# Reshaping a minibinder against a Mycobacteroides DUF4265 protein

The target, a DUF4265 domain-containing protein from Mycobacteroides: MRIDDAFAVELEPDEDDPEAPTVITDVLSVDLLEGGFIQVVAPRPHKMDGHVLVDSTIYPARRVKRIDRRVYTLVVDSPGQHSQVRAGLNADGVRERITTLLTADGLDKRRIDKFVDHLLEGRWHDSFPDADFMAGKHAYRFMVYR

The starting minibinder, 70 residues long: MKSFREELLEIFKNFSEDNLDGYKDGLFNLYMRYKRLYKETGDEEIGKELKEIRKYFDFLYRYYIERENR

In silico complex, binder last:
Amino acid sequence: MRIDDAFAVELEPDEDDPEAPTVITDVLSVDLLEGGFIQVVAPRPHKMDGHVLVDSTIYPARRVKRIDRRVYTLVVDSPGQHSQVRAGLNADGVRERITTLLTADGLDKRRIDKFVDHLLEGRWHDSFPDADFMAGKHAYRFMVYR
Amino acid sequence: MKSFREELLEIFKNFSEDNLDGYKDGLFNLYMRYKRLYKETGDEEIGKELKEIRKYFDFLYRYYIERENR
Repeated sequence: MRIDDAFAVELEPDEDDPEAPTVITDVLSVDLLEGGFIQVVAPRPHKMDGHVLVDSTIYPARRVKRIDRRVYTLVVDSPGQHSQVRAGLNADGVRERITTLLTADGLDKRRIDKFVDHLLEGRWHDSFPDADFMAGKHAYRFMVYR
Repeated sequence: MKSFREELLEIFKNFSEDNLDGYKDGLFNLYMRYKRLYKETGDEEIGKELKEIRKYFDFLYRYYIERENR
């Protein structure tokens, strides 16, 4: 089972290496594995040759003190309508709400998924002018706040 | 012809929290016009203005979010 909205993992100290870091930040994914393990994917702290490298590390689940999960607020906006605010969404909640609206406007799922991925990542394309804006039959603006 | 700053001042003249939808619709109309102009001309000054308009949307959305969290 994958926890898609995980962004940090705190571990109990490693008895065999008590000085090892116990907080993993910028987590990309957490998978709950059979046998009482988790797999955590996160970027390496040092970039090599301009590439973003990732580590995938398996921990016993009993070492996990907590998993910090992203909670989003979604604003859906369009001309002539009251802006709709929904707090307390996980990543799937954001995707479902945007997908419902854009599917009704005739956009295909691949285009919608790419758009939602961009909104949820946020940090990748600050200069992309319509990152939070999608127009089909209706002009929508979507803002995702953390 | 009105400047970008003049259009923004016109939208937010006599700001009141009771007219959030009015300001938002004004910003939406301005954004759509400038987005079309940017696409047609490639003028980077219009691109900068589009980014500025986004800041005003963020300002308004803070009021909407605050009301939802009450």

The target's site combines a sheet with neighbouring loops. Its strands present Val75, Val85, Met143 and Tyr145, a largely hydrophobic surface, along with Phe133 and the charged Asp77 and Arg141. One loop runs from Ser78 to Ser83, and another carries Pro129, Asp130 and Asp132. The binder meets the site with helix 2 (contact positions 21 to 38) and helix 3 (54 to 68).

All structures here are computed, and every change in binding is a prediction model's judgement of the interface, not a measurement.

## Arginine 54 to valine

The valine mutant is predicted to bind less avidly than the starting design. The binder's Arg54 forms a salt bridge with the target's Asp132, although it lies near the target's like-charged Arg141. Valine removes both attraction and repulsion, and the binder can no longer be placed reliably, which suggests that this charged spot needs a polar partner.

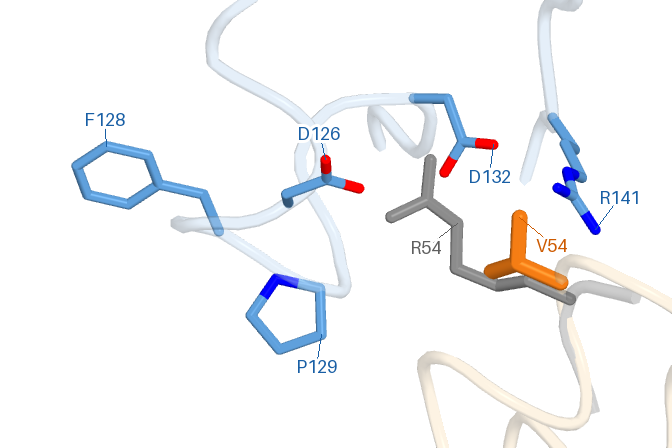
Arginine 54 to valine, with the old side chain gray, the new one orange, and target residues including Asp132 and Arg141 blue. Each close-up shows one of several predicted models, with close polar atoms joined by dashes; the discussion ignores those that don't recur across predictions.

## Aspartate 25 to leucine, phenylalanine 28 to aspartate, tyrosine 61 to leucine, glutamate 68 to arginine

Once these four substitutions are in the sequence, predicted affinity is far lower. In the starting binder, Phe28 and Tyr61 both rest against the target's Asp77, and Tyr61 hydrogen-bonds to it. The variant has no convincing docked arrangement. Losing two rings and bringing a carboxylate near Asp77 probably hurts, though the four effects cannot be separated.

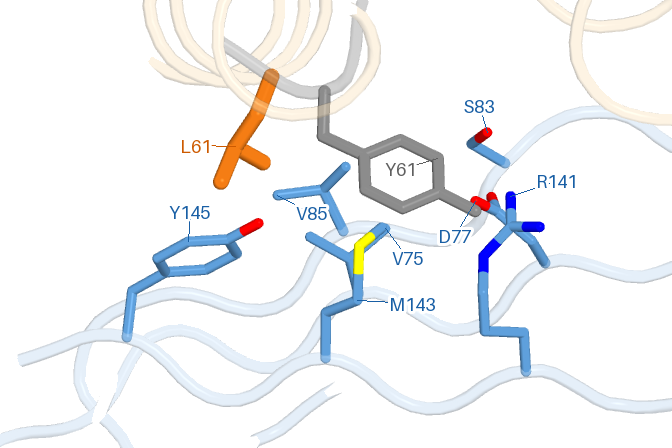
Tyrosine 61 to leucine, beside the target's Val75, Asp77, Met143 and Tyr145.

## Lysine 51 to aspartate, arginine 54 to lysine

Following this pair, the binder is expected to bind more weakly than the starting design. Its Lys51 only grazes the target's Ser127, whereas Arg54 pairs with Asp132. Lysine may reproduce that pairing poorly, or the new aspartate may be repelled by the acidic loop; the modelled complex is too uncertain to tell.

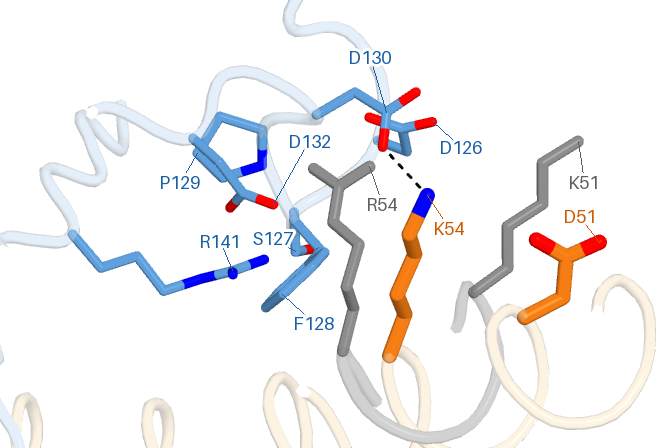
Lysine 51 to aspartate and arginine 54 to lysine, near the target's Ser127 and Asp132.

## Methionine 32 to phenylalanine

In the prediction, the phenylalanine variant looks like a better binder than the starting design. Met32 leans on the target's Phe133, while the new ring lies against Pro79 and Ala139. Elsewhere, the binder's Arg62 gains contact with the target's Tyr145, and Asp21 and Asp25 lose their hydrogen bonds to the target's loop. A rigid ring seems to suit this nonpolar patch. This becomes the best design so far.

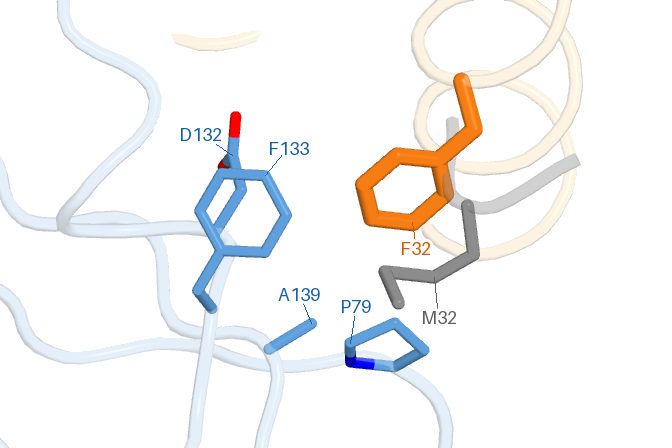
Methionine 32 to phenylalanine, among the target's Pro79, Phe133 and Ala139.

## Lysine 51 to glutamate, glutamate 68 to glutamine

Should the binder also carry these substitutions, its affinity is predicted to fall sharply. Lys51 brushes the target's Asp126, and Glu68 rests on Val85. No dependable complex emerges for the variant. Reversing a charge beside an acidic loop is a plausible cause, but the glutamine may contribute.

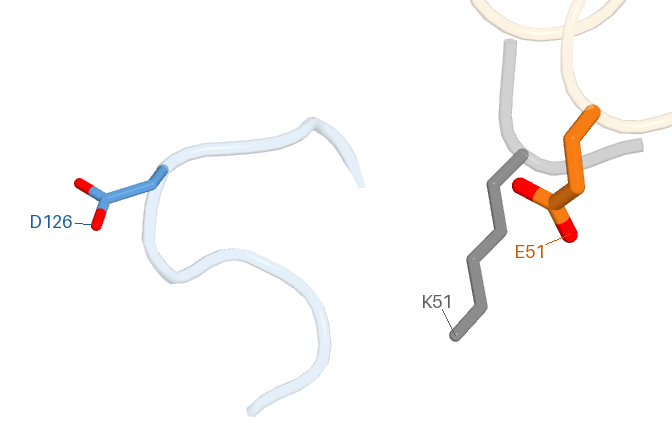
Lysine 51 to glutamate, beside the target's Asp126.

## Aspartate 58 to leucine, tyrosine 61 to phenylalanine

Set against the best design so far, this variant shows far inferior computed binding. Asp58 hydrogen-bonds to the target's Tyr145, and Tyr61 to its Asp77. Neither new side chain can make those bonds, and the docking becomes uncertain. The sheet apparently needs polar partners as well as hydrophobic cover.

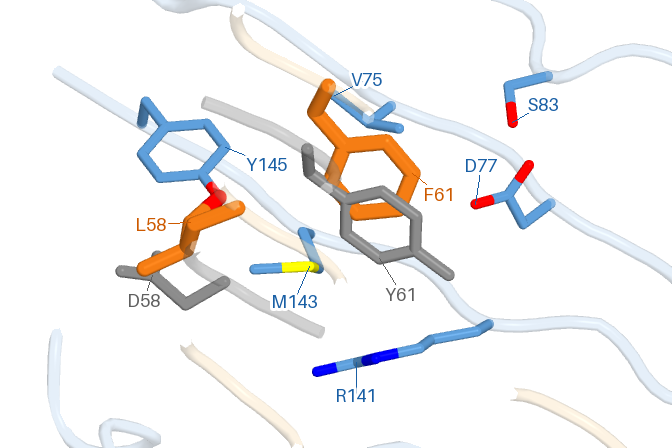
Aspartate 58 to leucine and tyrosine 61 to phenylalanine, with the target's Asp77, Met143 and Tyr145.

## Phenylalanine 28 to tryptophan, arginine 54 to asparagine

This double mutant is predicted to bind far more avidly than the best design so far. Trp28 keeps phenylalanine's contacts with the target's Asp77, Ser78, Pro79 and Arg141, and adds a hydrogen bond to Asp77, for which indole has a suitable NH. Arg54 sits against the target's Trp124 and close to Arg141; neutral Asn54 instead hydrogen-bonds to Arg141 and the Pro129 backbone.

The binder's Asp21 also regains its bond to the target's His82. The extra bond at 28 and the relief of charge repulsion at 54 could each explain the gain. Both substitutions are carried forward.

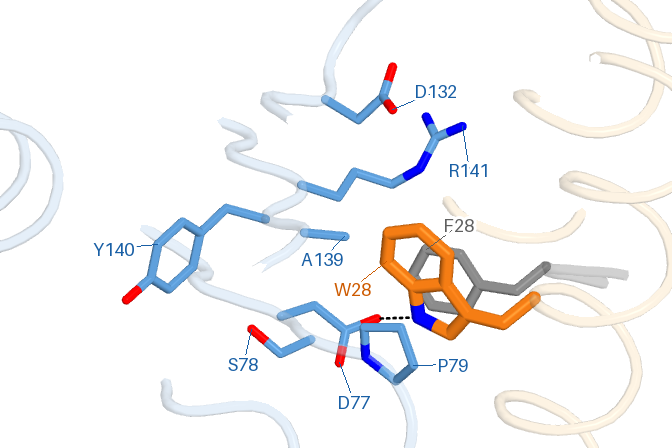
Phenylalanine 28 to tryptophan, among the target's Asp77, Pro79 and Arg141.

## Aspartate 21 to tyrosine, aspartate 25 to glutamate, tyrosine 31 to phenylalanine, glutamate 68 to histidine

Once these four are in place, predicted affinity is higher. Tyr21 trades a hydrogen bond to the target's His82 for one to the Gly80 backbone, and lies along Gly80, Gln81 and His82. Glu25 bonds to Gly80 as aspartate does, but also reaches Pro79. Phe31 gives up a bond to the target's Asp132 and settles against Asp130 and Phe133, while His68 keeps the Val85 contact.

Broader coverage of the loops may be the benefit, though no single substitution can be credited. All four join the best design so far.

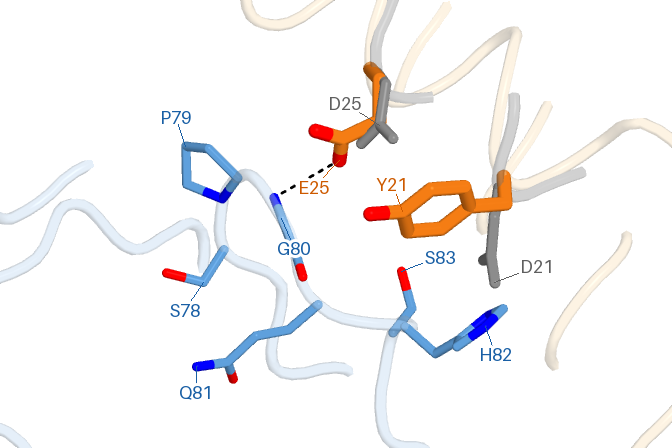
Aspartate 21 to tyrosine and aspartate 25 to glutamate, along the target's loop from Ser78 to Ser83.

## Aspartate 58 to asparagine, isoleucine 65 to valine

Following these substitutions, the binder is expected to bind about as strongly as before. Asn58 still touches the target's Met143 and has a hydrogen bond to Tyr145, now through backbone. The smaller Val65 keeps the target's Thr73 and Tyr145 but loses Val75 and Val85. These conservative changes seem tolerated together, but are not kept.

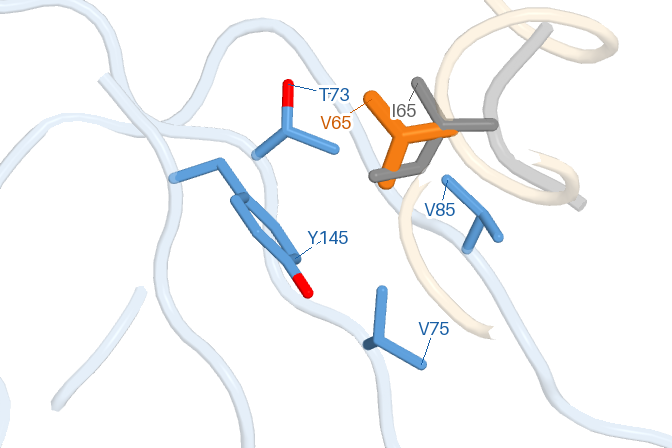
Isoleucine 65 to valine, over the target's Thr73, Val75, Val85 and Tyr145.

## Tryptophan 28 to asparagine

As modelled, the asparagine variant looks like a far worse binder than the best design so far. Trp28 bonds to the target's Asp77 and spans the surface from Ser78 and Pro79 to Phe133, Ala139, Tyr140 and Arg141. Asn28 reaches only Pro79, and the binder's Asn54 loses its bond to Pro129. A small hydrogen-bond donor evidently cannot replace the broad indole.

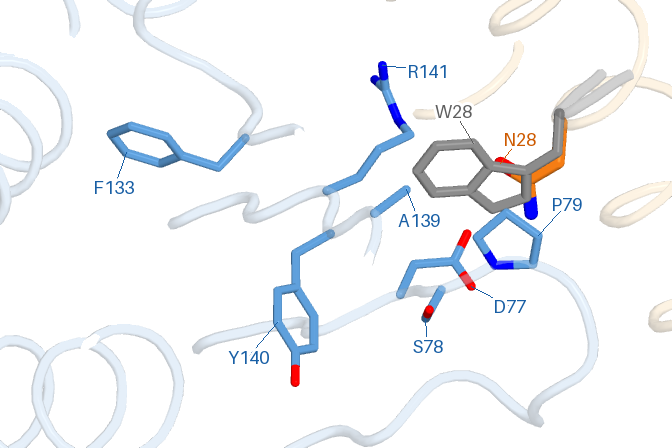
Tryptophan 28 to asparagine, with the target's Asp77, Pro79, Phe133 and Arg141.

## Lysine 35 to threonine, arginine 62 to leucine

Should the binder carry this pair, its computed affinity falls steeply. Lys35 forms a salt bridge with the target's Asp130 and lies against Phe133, whereas Thr35 makes no lasting contact. The binder's Trp28, Phe31 and Phe32 lose Phe133 too. Leu62 touches the target's Tyr145 as arginine does, so the contacts point toward position 35 without clearing position 62.

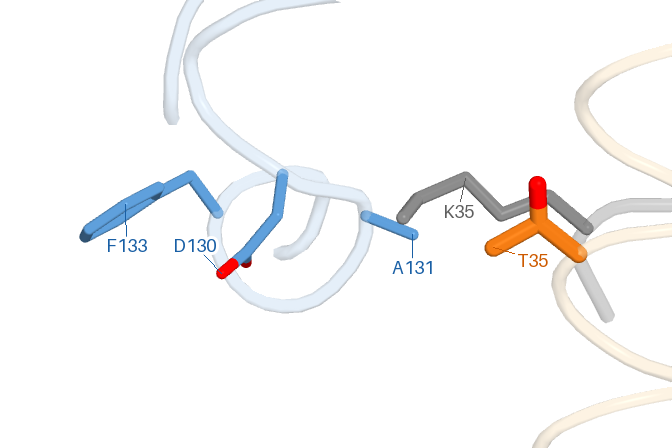
Lysine 35 to threonine, near the target's Asp130 and Phe133.

## Tyrosine 21 to arginine, lysine 24 to leucine, glutamate 25 to asparagine, tyrosine 38 to leucine

Compared with the best design so far, this variant has far inferior predicted binding. Lys24 pairs with the target's Asp77 and bonds to the backbone of Ser78 and Gln81, none of which leucine's side chain can do. Tyr21 and Glu25 hold the same loop, and Tyr38 covers the target's Pro129. A loosened grip on the loops is likely, but there is no trustworthy structure to inspect.

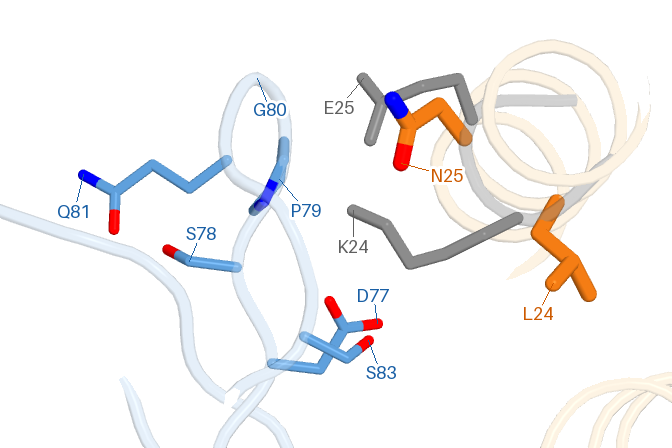
Lysine 24 to leucine and glutamate 25 to asparagine, laid onto the earlier design's pose beside the target's Asp77, Ser78, Gly80 and Gln81.

## Phenylalanine 57 to methionine, aspartate 58 to proline

This mutant is predicted to bind far less avidly than the best design so far. The contacts do not explain it: Met57 still meets the target's Arg141, and Pro58 still meets Met143 and Tyr145. Proline lacks a backbone NH and may destabilize helix 3.

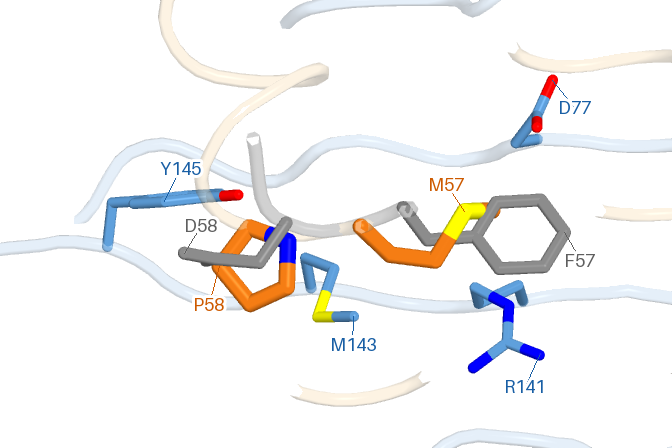
Phenylalanine 57 to methionine and aspartate 58 to proline, facing the target's Arg141, Met143 and Tyr145.

## Phenylalanine 32 to valine, glycine 47 to leucine, phenylalanine 57 to tyrosine, tyrosine 61 to tryptophan

With these four in the sequence, modelled affinity is lower. Val32 loses the ring's contacts with the target's Pro79, Phe133 and Ala139. Leu47 rests on Pro129, Tyr57 adds Met143, and Trp61 reaches Ser83 and Val85, but neither Trp61 nor Trp28 hydrogen-bonds to the target's Asp77. The added packing apparently fails to repay those losses.

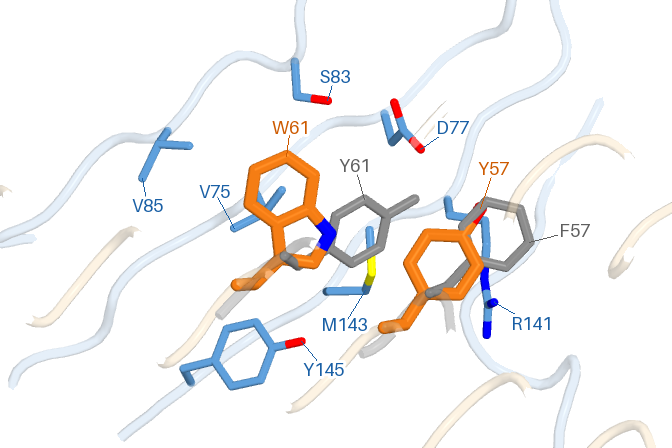
Phenylalanine 57 to tyrosine and tyrosine 61 to tryptophan, with the target's Asp77, Val85, Arg141 and Met143.

## Isoleucine 65 to phenylalanine

Following the change to phenylalanine, the binder is expected to bind more weakly. The ring retains isoleucine's contacts with the target's Thr73, Val85 and Tyr145 but loses Val75. Since the valine design loses Val75 without evident cost, awkward bulk is the likelier explanation.

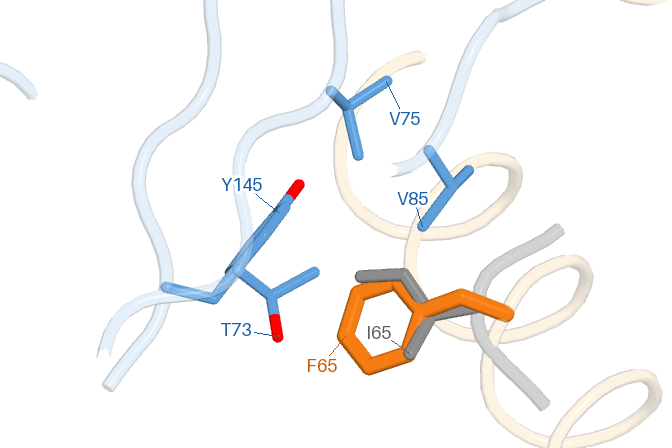
Isoleucine 65 to phenylalanine, with the target's Thr73, Val75, Val85 and Tyr145.

## Tryptophan 28 to glutamate

The glutamate variant looks like a far worse binder in the prediction, and finds no well-defined position on the target. Like asparagine, glutamate sacrifices the indole's wide contact surface, and its charge may also repel the target's Asp77.

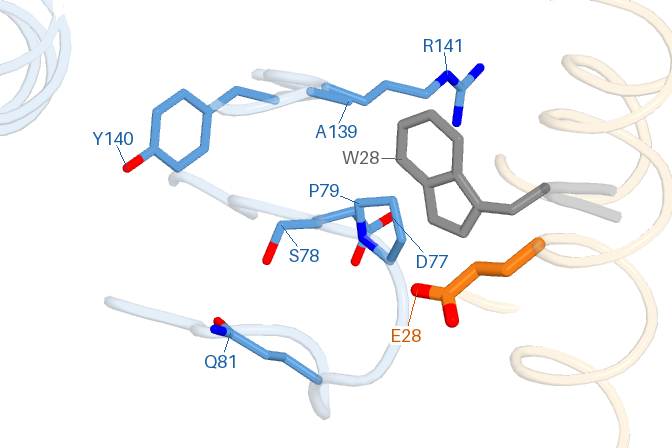
Tryptophan 28 to glutamate, near the target's Asp77, Pro79 and Arg141.

## Tyrosine 21 to glutamine, lysine 24 to aspartate

Should the binder carry these two, its affinity is predicted to drop greatly. Position 21 loses the ring that lies along the target's Gly80 to His82, and position 24 turns from a salt-bridge partner of Asp77 into a like charge. Either could account for the loss, and the binder's placement is unresolved.

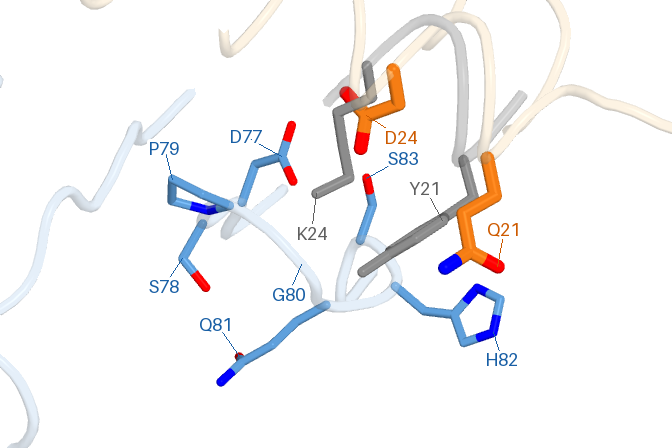
Tyrosine 21 to glutamine and lysine 24 to aspartate, beside the target's Asp77, Gly80 and His82.

## Arginine 62 to asparagine

Set against the best design so far, the asparagine variant is computed to bind far more poorly. Arg62 lies against the target's Tyr145, which Asn62 scarcely reaches. Arginine's length and flat guanidinium may suit that ring, although this one contact hardly explains so large a drop.

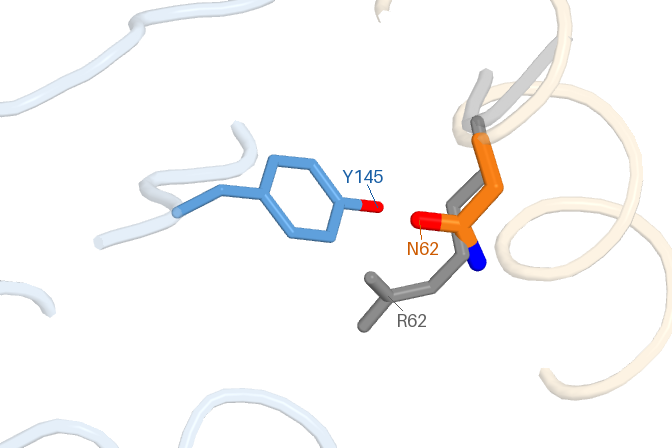
Arginine 62 to asparagine, beside the target's Tyr145.

## Tyrosine 21 to tryptophan, phenylalanine 57 to isoleucine, arginine 62 to tyrosine, tyrosine 64 to phenylalanine

This mutant is expected to bind far less avidly than the best design so far. The original side chains meet the target's Gly80 loop, Arg141, Tyr145 and Ser83, respectively. With no reliable complex the cause stays open, though losing Arg62 fits the earlier results at that position.

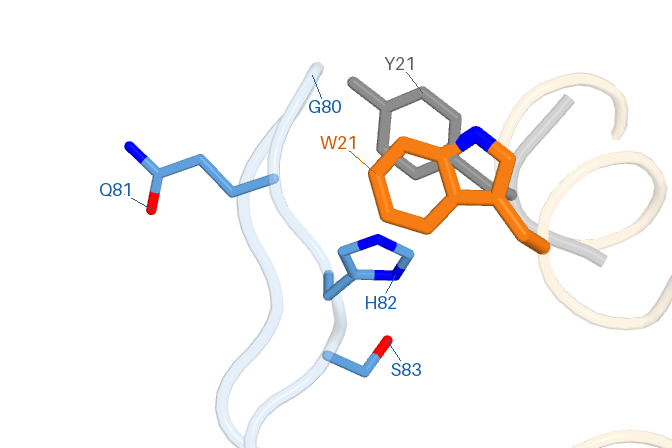
Tyrosine 21 to tryptophan, by the target's Gly80, Gln81 and His82.

## The best design and what the target wants

The best design overall carries Tyr21, Glu25, Trp28, Phe31, Phe32, Asn54 and His68. It is predicted to bind far better than the start, and its interface is modelled with confidence.

Its sequence: MKSFREELLEIFKNFSEDNLYGYKEGLWNLFFRYKRLYKETGDEEIGKELKEINKYFDFLYRYYIERHNR

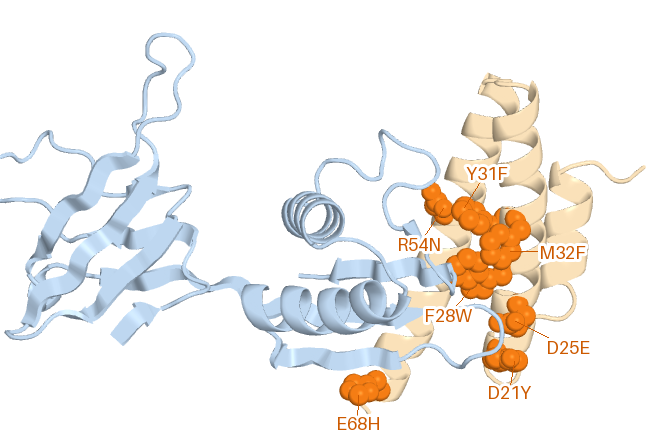
The final complex, with the target pale blue, the binder pale orange, and side chains that differ from the start as orange spheres.

The predictions favor a binder that surrounds the target's Asp77 with a lysine at 24 and hydrogen-bonding aromatics, tryptophan at 28 and tyrosine at 61. Single substitutions give the clearest support to Trp28, Phe32 against the target's Pro79 and Ala139, Arg62 against its Tyr145, and a compact aliphatic side chain at 65.

On the less direct evidence of combined substitutions, they favor Tyr21 and Glu25 along the target's Gly80 loop, Phe31 and Lys35 at its Asp130 and Phe133, a neutral polar residue at 54 beside Arg141, and aspartate or asparagine at 58 near Tyr145.

They disfavor shrinking the aromatic anchors, acidic side chains at 24, 28 or 51, purely hydrophobic replacements for the hydrogen-bonding pair at 58 and 61, a bulky ring at 65, and proline within helix 3.